Substitutions in a minibinder against a response regulatory domain-containing protein

The target was a response regulatory domain-containing protein.

Target sequence: MARILIVDDSPTETFRFREILTKHGYDVIEATNGADGVTMAQAELPDLVLMDVVMPGMNGFQATRQISKGKDTQHIPVVIVSTKDQATDRVWGKRQGACDYLTKPIDEQQLIDVIKELLS

Starting binder sequence: PTKRDLRMNRYFTKATLRGLRAHYGRVRRDPRALKEHRKDYPGFTIAMVKEDIVLFKELLARR

Predicted complex (target, then binder):
């Protein structure tokens, strides 16, 4: 059972993602900010991270960078999930090491297709 | 890692490149636009404009 870490400070978004992911057979763990997300990725070594960008303190781009460059976490694919949808956002996400960038609101099938491709 | 790179490449199109060039053109010419851009992308520098365009073109060219 693949384990997915959700890093998002919105309880509503986190609940929606958890419901979608558990429905499709994934184990879910959660962090509510970027710093805790990095710590949890290091401690739990999830198979994939869903990373929101807009969070107070360490934002999702910064957290993505730390995971993608971390000795023990650099193998973990990070998918950014954000309302920010400009070309600059996508390029910046790639610079930080993200494997994909999904714009909110996220289609359930789109989310699952991306995860299956990255975990296959 | 090849799947990771190919996945990101789906979003690099000629239309997206045109939008990126237009935005970076504003950022380079207008100090206020640069300040706003750096709020969203801490650590961004003007030197990255050229690098990002090169990276984008390389990703467009991949098969």
């Amino acid at each position: 059972m693949a384990r997915i870490l959700i890093v998002d400070d919105s309880p509503t978004e986190t609940f929606r993602f958890r419901e979608i992911l558990t429905k499709h057979g994934y184990d879910v763990i959660e962090a509510t900010n970027g710093a805790d997300g990095v710590t949890m990725a290091q401690a739990e070594l999830p198979d994939l991270v869903l990373m929101d960008v807009v969070m107070p303190g360490m934002n999702g781009f910064q957290a993505t960078r730390q995971i993608s460059k971390g000795k023990d976490t650099q193998h973990i694919p990070v998918v950014i999930v954000s309302t920010k949808d400009q070309a600059t956002d996508r390029v910046w996400g790639k610079r930080q090491g993200a494997c994909d960038y999904l714009t909110k609101p996220i289609d359930e099938q789109q989310l699952i297709d991306v995860i299956k491709e990255l975990l296959s | 890692p090849t799947k990771r790179d190919l996945r990101m490449n789906r979003y690099f199109t000629k239309a997206t490149l045109r939008g990126l060039r237009a935005h970076y053109g504003r950022v380079r010419r207008d100090p206020r636009a640069l300040k706003e851009h750096r709020k969203d992308y801490p650590g961004f520098t003007i030197a990255m404009v050229k690098e990002d365009i090169v990276l984008f073109k390389e990703l467009l060219a991949r098969r």

All structures and binding outcomes described here were predicted by computation, and none was measured in an assay.

Trial 1 combined R7V, Y11E and Y41I in the starting binder and was predicted to weaken binding. It removed a positive charge from helix 1 and replaced two loop tyrosines. Neither design could be placed reliably on the target, so contacts offered no explanation, and the start remained the running best.

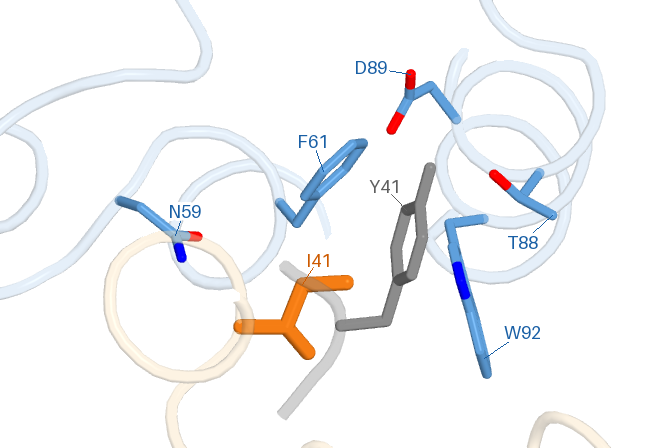
Y41I with target Asn59, Phe61, Thr88, Asp89 and Trp92, showing the old side chain in gray, the new in orange and target residues in blue. Here and below, any dashes link polar atoms that lie close in one sampled model; only those that persist from model to model count as bonds in the text.

Trial 2 introduced D5E, D40K and M48E, which together were predicted to strengthen binding greatly. The binder now adopted a defined pose, with Glu48 in helix 4 forming a salt bridge to target Arg95. Its Lys40, in helix 3, only grazed the target, and Glu5, in helix 1, made no lasting contact. The new charge pair was a plausible cause, though no substitution was tested alone. All three were carried forward.

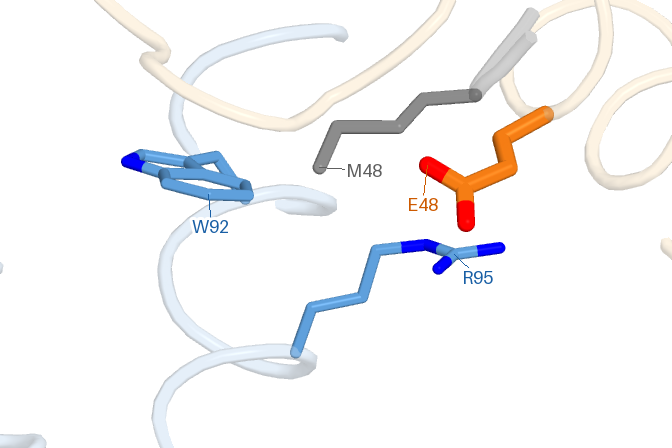
M48E with target Trp92 and Arg95.

Trial 3, T16E in helix 2, weakened predicted binding. Binder Thr16 had rested against target Ala87, whereas the glutamate paired with target Arg90. Meanwhile binder Tyr11 lost its packing against target Arg90 and Tyr101, and binder Arg10 lost its salt bridge to target Asp100. The new pair may have cost more in neighboring contacts than it supplied.

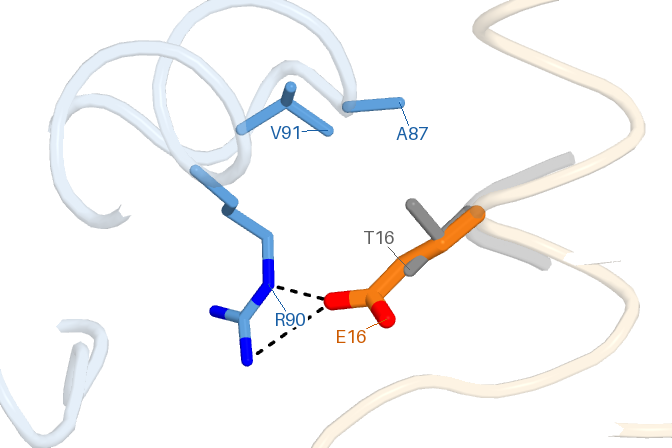
T16E with target Ala87, Arg90 and Val91.

In trial 4, F44Q was predicted to weaken binding sharply. Binder Phe44, in the loop before helix 4, had lain against target Thr88, Val91, Trp92 and Arg95. With glutamine there was no dependable pose, suggesting that a polar amide was a poor cover for this largely nonpolar patch.

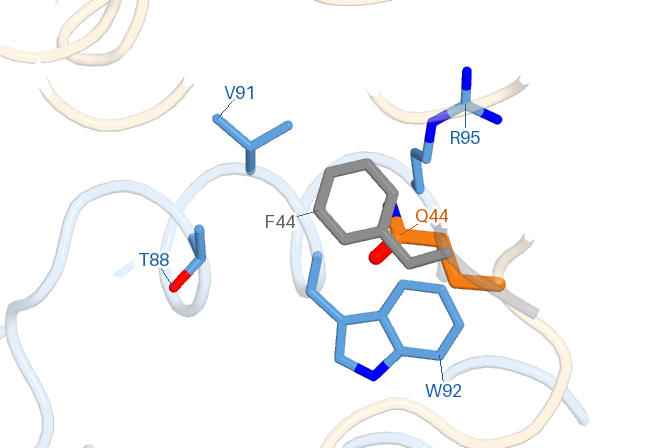
F44Q with target Thr88, Val91, Trp92 and Arg95.

Trial 5 made Y11N in the loop after helix 1, and predicted binding weakened. Binder Tyr11 had contacted target Arg90, Lys94, Cys99, Asp100 and Tyr101, with a hydrogen bond to the Asp100 backbone. Asparagine held none of these contacts, the pose moved, and binder Arg10 lost its salt bridges to target Asp100 and Glu117. The replacement was probably too small and polar to seat the loop.

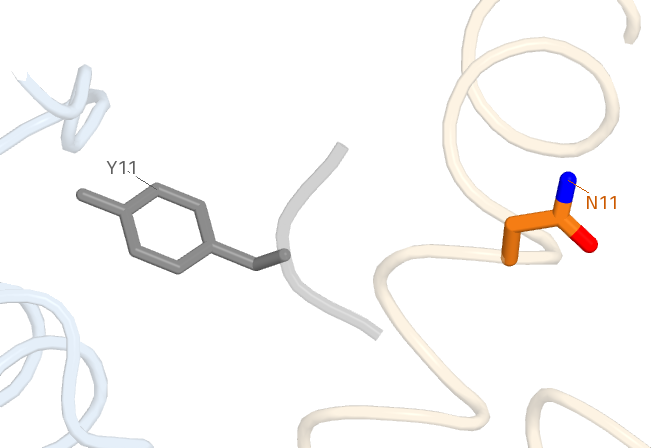
Y11N, with the old binder overlaid on the new pose.

Trial 6 tested H23L in helix 2, which was predicted to weaken binding greatly. Binder His23 had packed against target Thr88, and the leucine variant could not be positioned with confidence. A flat, polar ring may have suited the threonine better, but that contact hardly explained so large a loss.

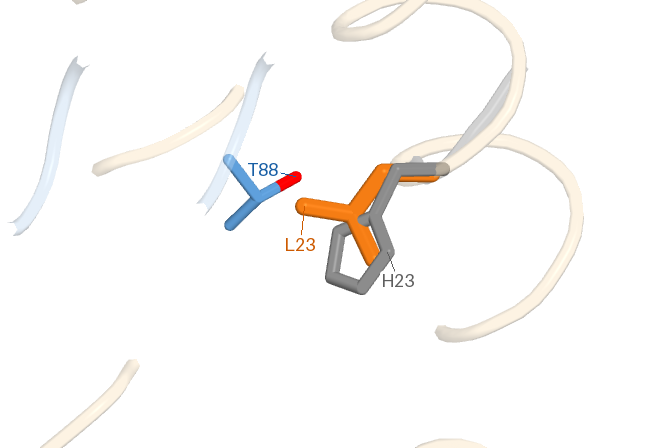
H23L overlaid on the earlier pose, with target Thr88.

Trial 7, Y11L, left predicted binding about the same and was not kept. Of the binder tyrosine's broad contacts, leucine retained only packing against target Lys94. Set beside the asparagine result, this suggested that hydrophobic bulk mattered more here than the ring or its hydrogen bond.

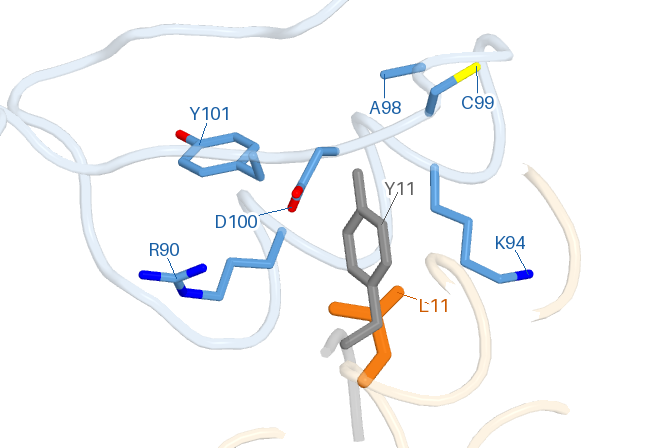
Y11L with target Arg90, Lys94 and Ala98 through Tyr101.

With F44I in trial 8, binding was predicted to weaken severely. The binder ring's contacts around target Val91 and Trp92 gave way to an uncertain pose. Hydrophobicity alone was apparently insufficient in this design, perhaps because branched isoleucine could not reproduce the broad face of phenylalanine.

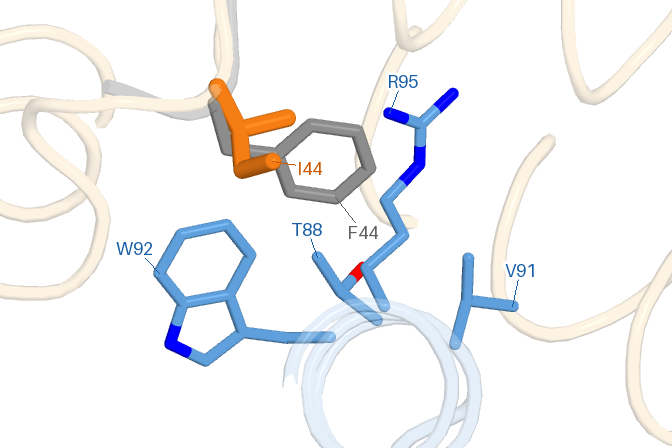
F44I overlaid on the earlier pose, with target Thr88, Val91, Trp92 and Arg95.

Trial 9 placed L6F in helix 1, with essentially no change in predicted binding. Binder Leu6 had only brushed target Glu117, while phenylalanine lay against target Lys94, and binder Arg4 reached target Cys99. The added contacts brought no evident benefit, and leucine stayed.

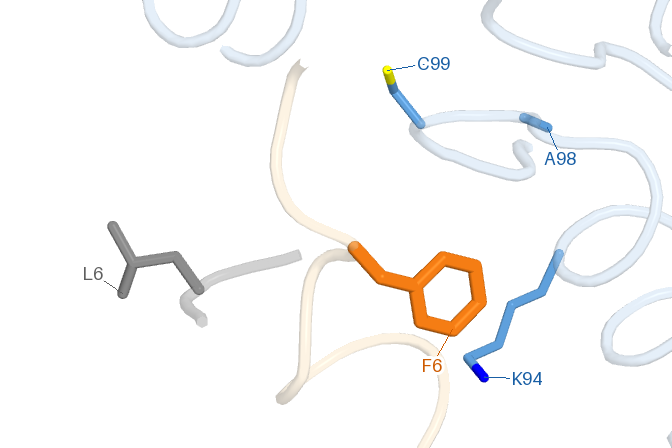
L6F with target Lys94, Ala98 and Cys99, the old binder overlaid on the new pose.

Trial 10, Y41M in the loop after helix 3, was predicted to weaken binding greatly. Binder Tyr41 had packed against target Thr88, Asp89 and Trp92 and hydrogen-bonded to Asp89. Methionine kept contact with Thr88 and Trp92 but lost Asp89. Its lack of a hydroxyl to donate a hydrogen bond was a likely reason for the loss.

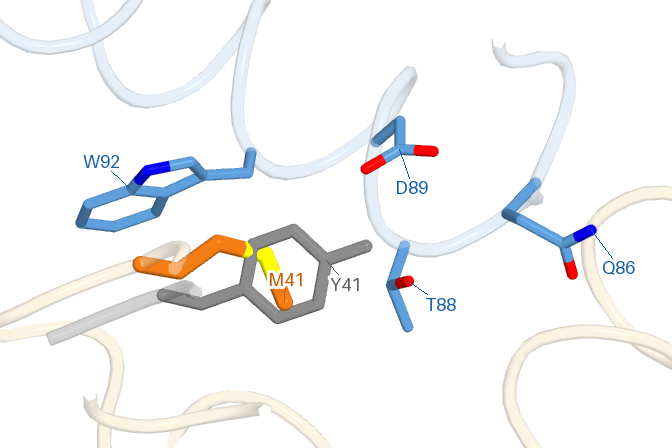
Y41M with target Gln86, Thr88, Asp89 and Trp92.

Trial 11, R21I in helix 2, was predicted to strengthen binding greatly and became the running best. Neither side chain touched the target consistently, so the effect seemed indirect. The pose shifted: binder Glu5 gained a salt bridge to target Lys94, and binder Arg4 met target Cys99, while binder Arg10 and Tyr11 gave up some contacts. Isoleucine may have altered how the binder's helices sat together, though the contacts did not establish this.

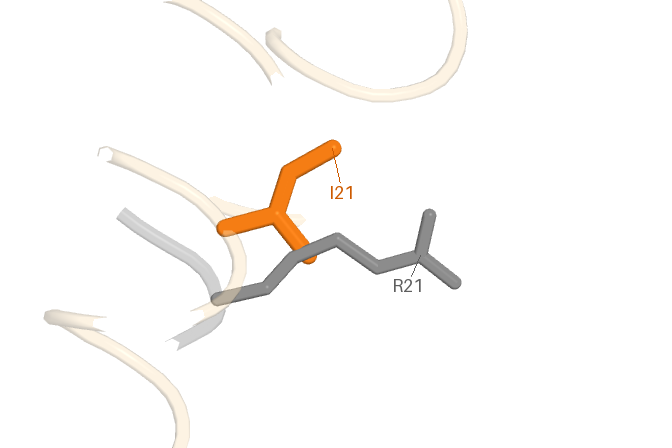
R21I, with the old binder overlaid on the new pose.

In trial 12, E5W weakened predicted binding. Tryptophan still lay against target Lys94 but could not keep the salt bridge made by binder Glu5. Charge pairing appeared more useful than bulk at this position, even with new packing between binder Met8 and target Tyr101.

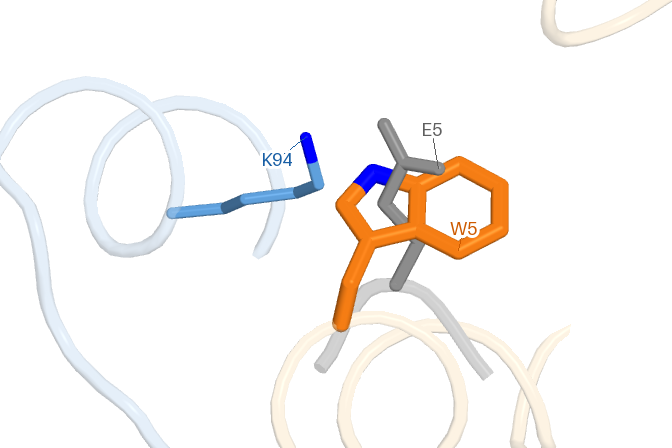
E5W with target Lys94.

Trial 13 combined R4I, R7Y and K40N and was predicted to weaken binding. Binder Ile4 removed a positive charge near target Lys94 and packed broadly, but lost the arginine's hydrogen bonds to the target backbone. Binder Arg7 had formed salt bridges with target Asp100 and Glu117, whereas tyrosine touched only target Arg90. Binder Asn40 made no stable contact, and the pose moved. The lost salt bridges were a plausible cause, but the three effects could not be separated.

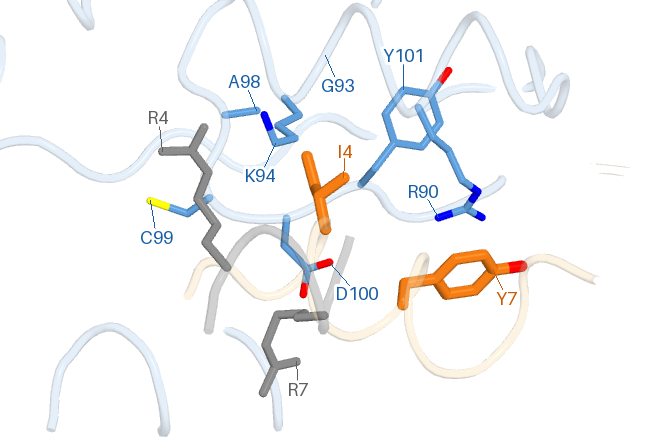
R4I and R7Y with target Arg90, Gly93, Lys94 and Ala98 through Tyr101, the old binder overlaid on the new pose.

Trial 14 repeated Y41M, now on the running best containing Ile21, and predicted binding again weakened sharply. The binder's tyrosine had hydrogen-bonded to target Thr88 and Asp89, including the Asp89 backbone. Methionine preserved only packing against target Thr88 and Trp92. The same outcome in two backgrounds supported a role for those hydrogen bonds.

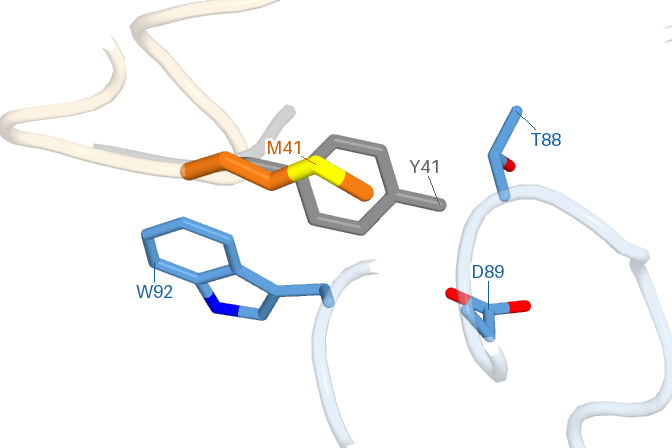
Y41M with target Thr88, Asp89 and Trp92.

Trial 15 made N9F in helix 1, which was predicted to strengthen binding and was carried forward. Binder Asn9 had made no persistent contact, while phenylalanine reached target Arg90, Val91 and Lys94. The ring probably benefited from the nonpolar surface formed by the valine and the long hydrocarbon stems of the basic residues.

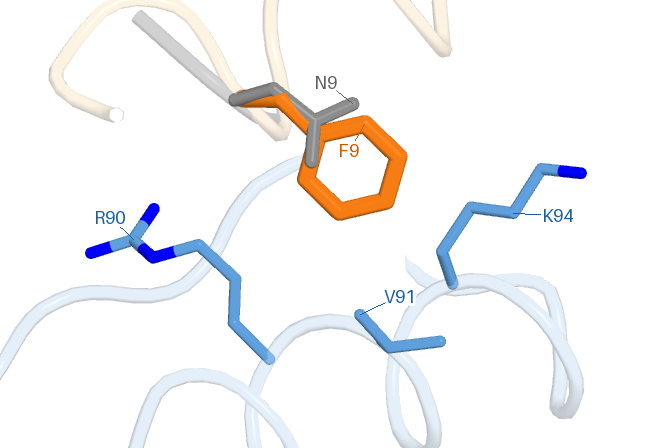
N9F with target Arg90, Val91 and Lys94.

Trial 16 combined T16E, R28K and F44V, left predicted binding about the same, and was not adopted. Binder Glu16 and Lys28, both in helix 2, had no steady partners on the target. Binder Val44 kept contact with target Trp92 but lost Arg95, while binder Glu51 and Asp52 gained salt bridges to target Arg95 and Lys94, respectively. These may have offset the missing ring, so the earlier penalties at binder positions 16 and 44 seemed to depend on context.

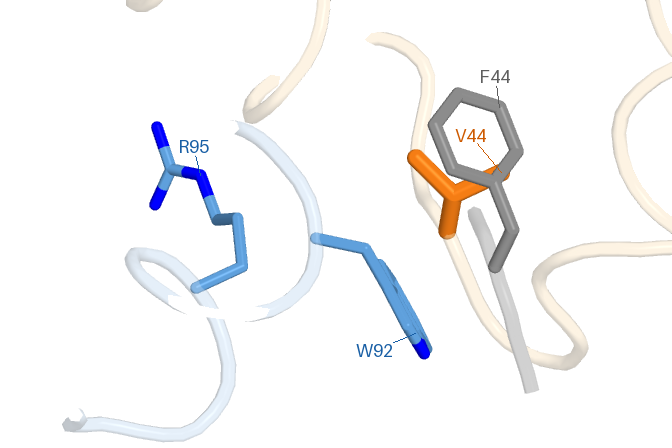
F44V with target Trp92 and Arg95.

The best design overall came from trial 15 and carried D5E, N9F, R21I, D40K and M48E. It had a confidently modelled interface and was predicted to bind far more strongly than the start.

Final binder sequence: PTKRELRMFRYFTKATLRGLIAHYGRVRRDPRALKEHRKKYPGFTIAEVKEDIVLFKELLARR

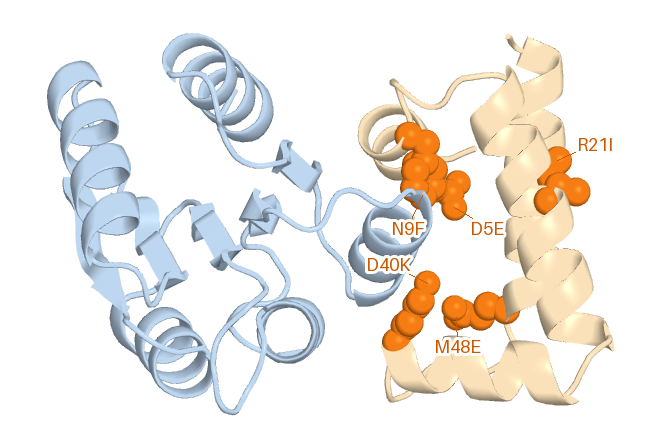
The final complex, with the target in pale blue, the binder in pale orange and side chains that differ from the start as orange spheres.

Taken together, the predictions favored a binder that covered the target helix from Ala87 to Arg95 with nonpolar and aromatic side chains. Binder Phe9, Phe12, Leu20, Tyr24 and Phe56 gathered around target Val91, and binder Met8 extended the packing toward target Cys99 and Asp100. Binder position 41 favored tyrosine, which both packed and hydrogen-bonded at target Thr88 and Asp89. Phenylalanine was the safest choice at binder position 44, against target Trp92 and Arg95, although valine was tolerated in one combination.

Around that core, the predictions favored complementary charges: binder Glu5 against target Lys94, binder Glu48 and Asp52 against target Arg95, and binder Arg7 and Arg10 against target Asp100, with Arg7 also reaching target Glu117. Of these, only Glu5 was tested alone. They also favored isoleucine at binder position 21, histidine at 23 and tyrosine or leucine at 11, although none of these positions was among the final contacts. The changes to avoid were removing the hydrogen bonds of binder Tyr41, putting polar amides at positions 11 or 44, trading a salt bridge for bulk, and adding a charge pair at the expense of neighboring contacts.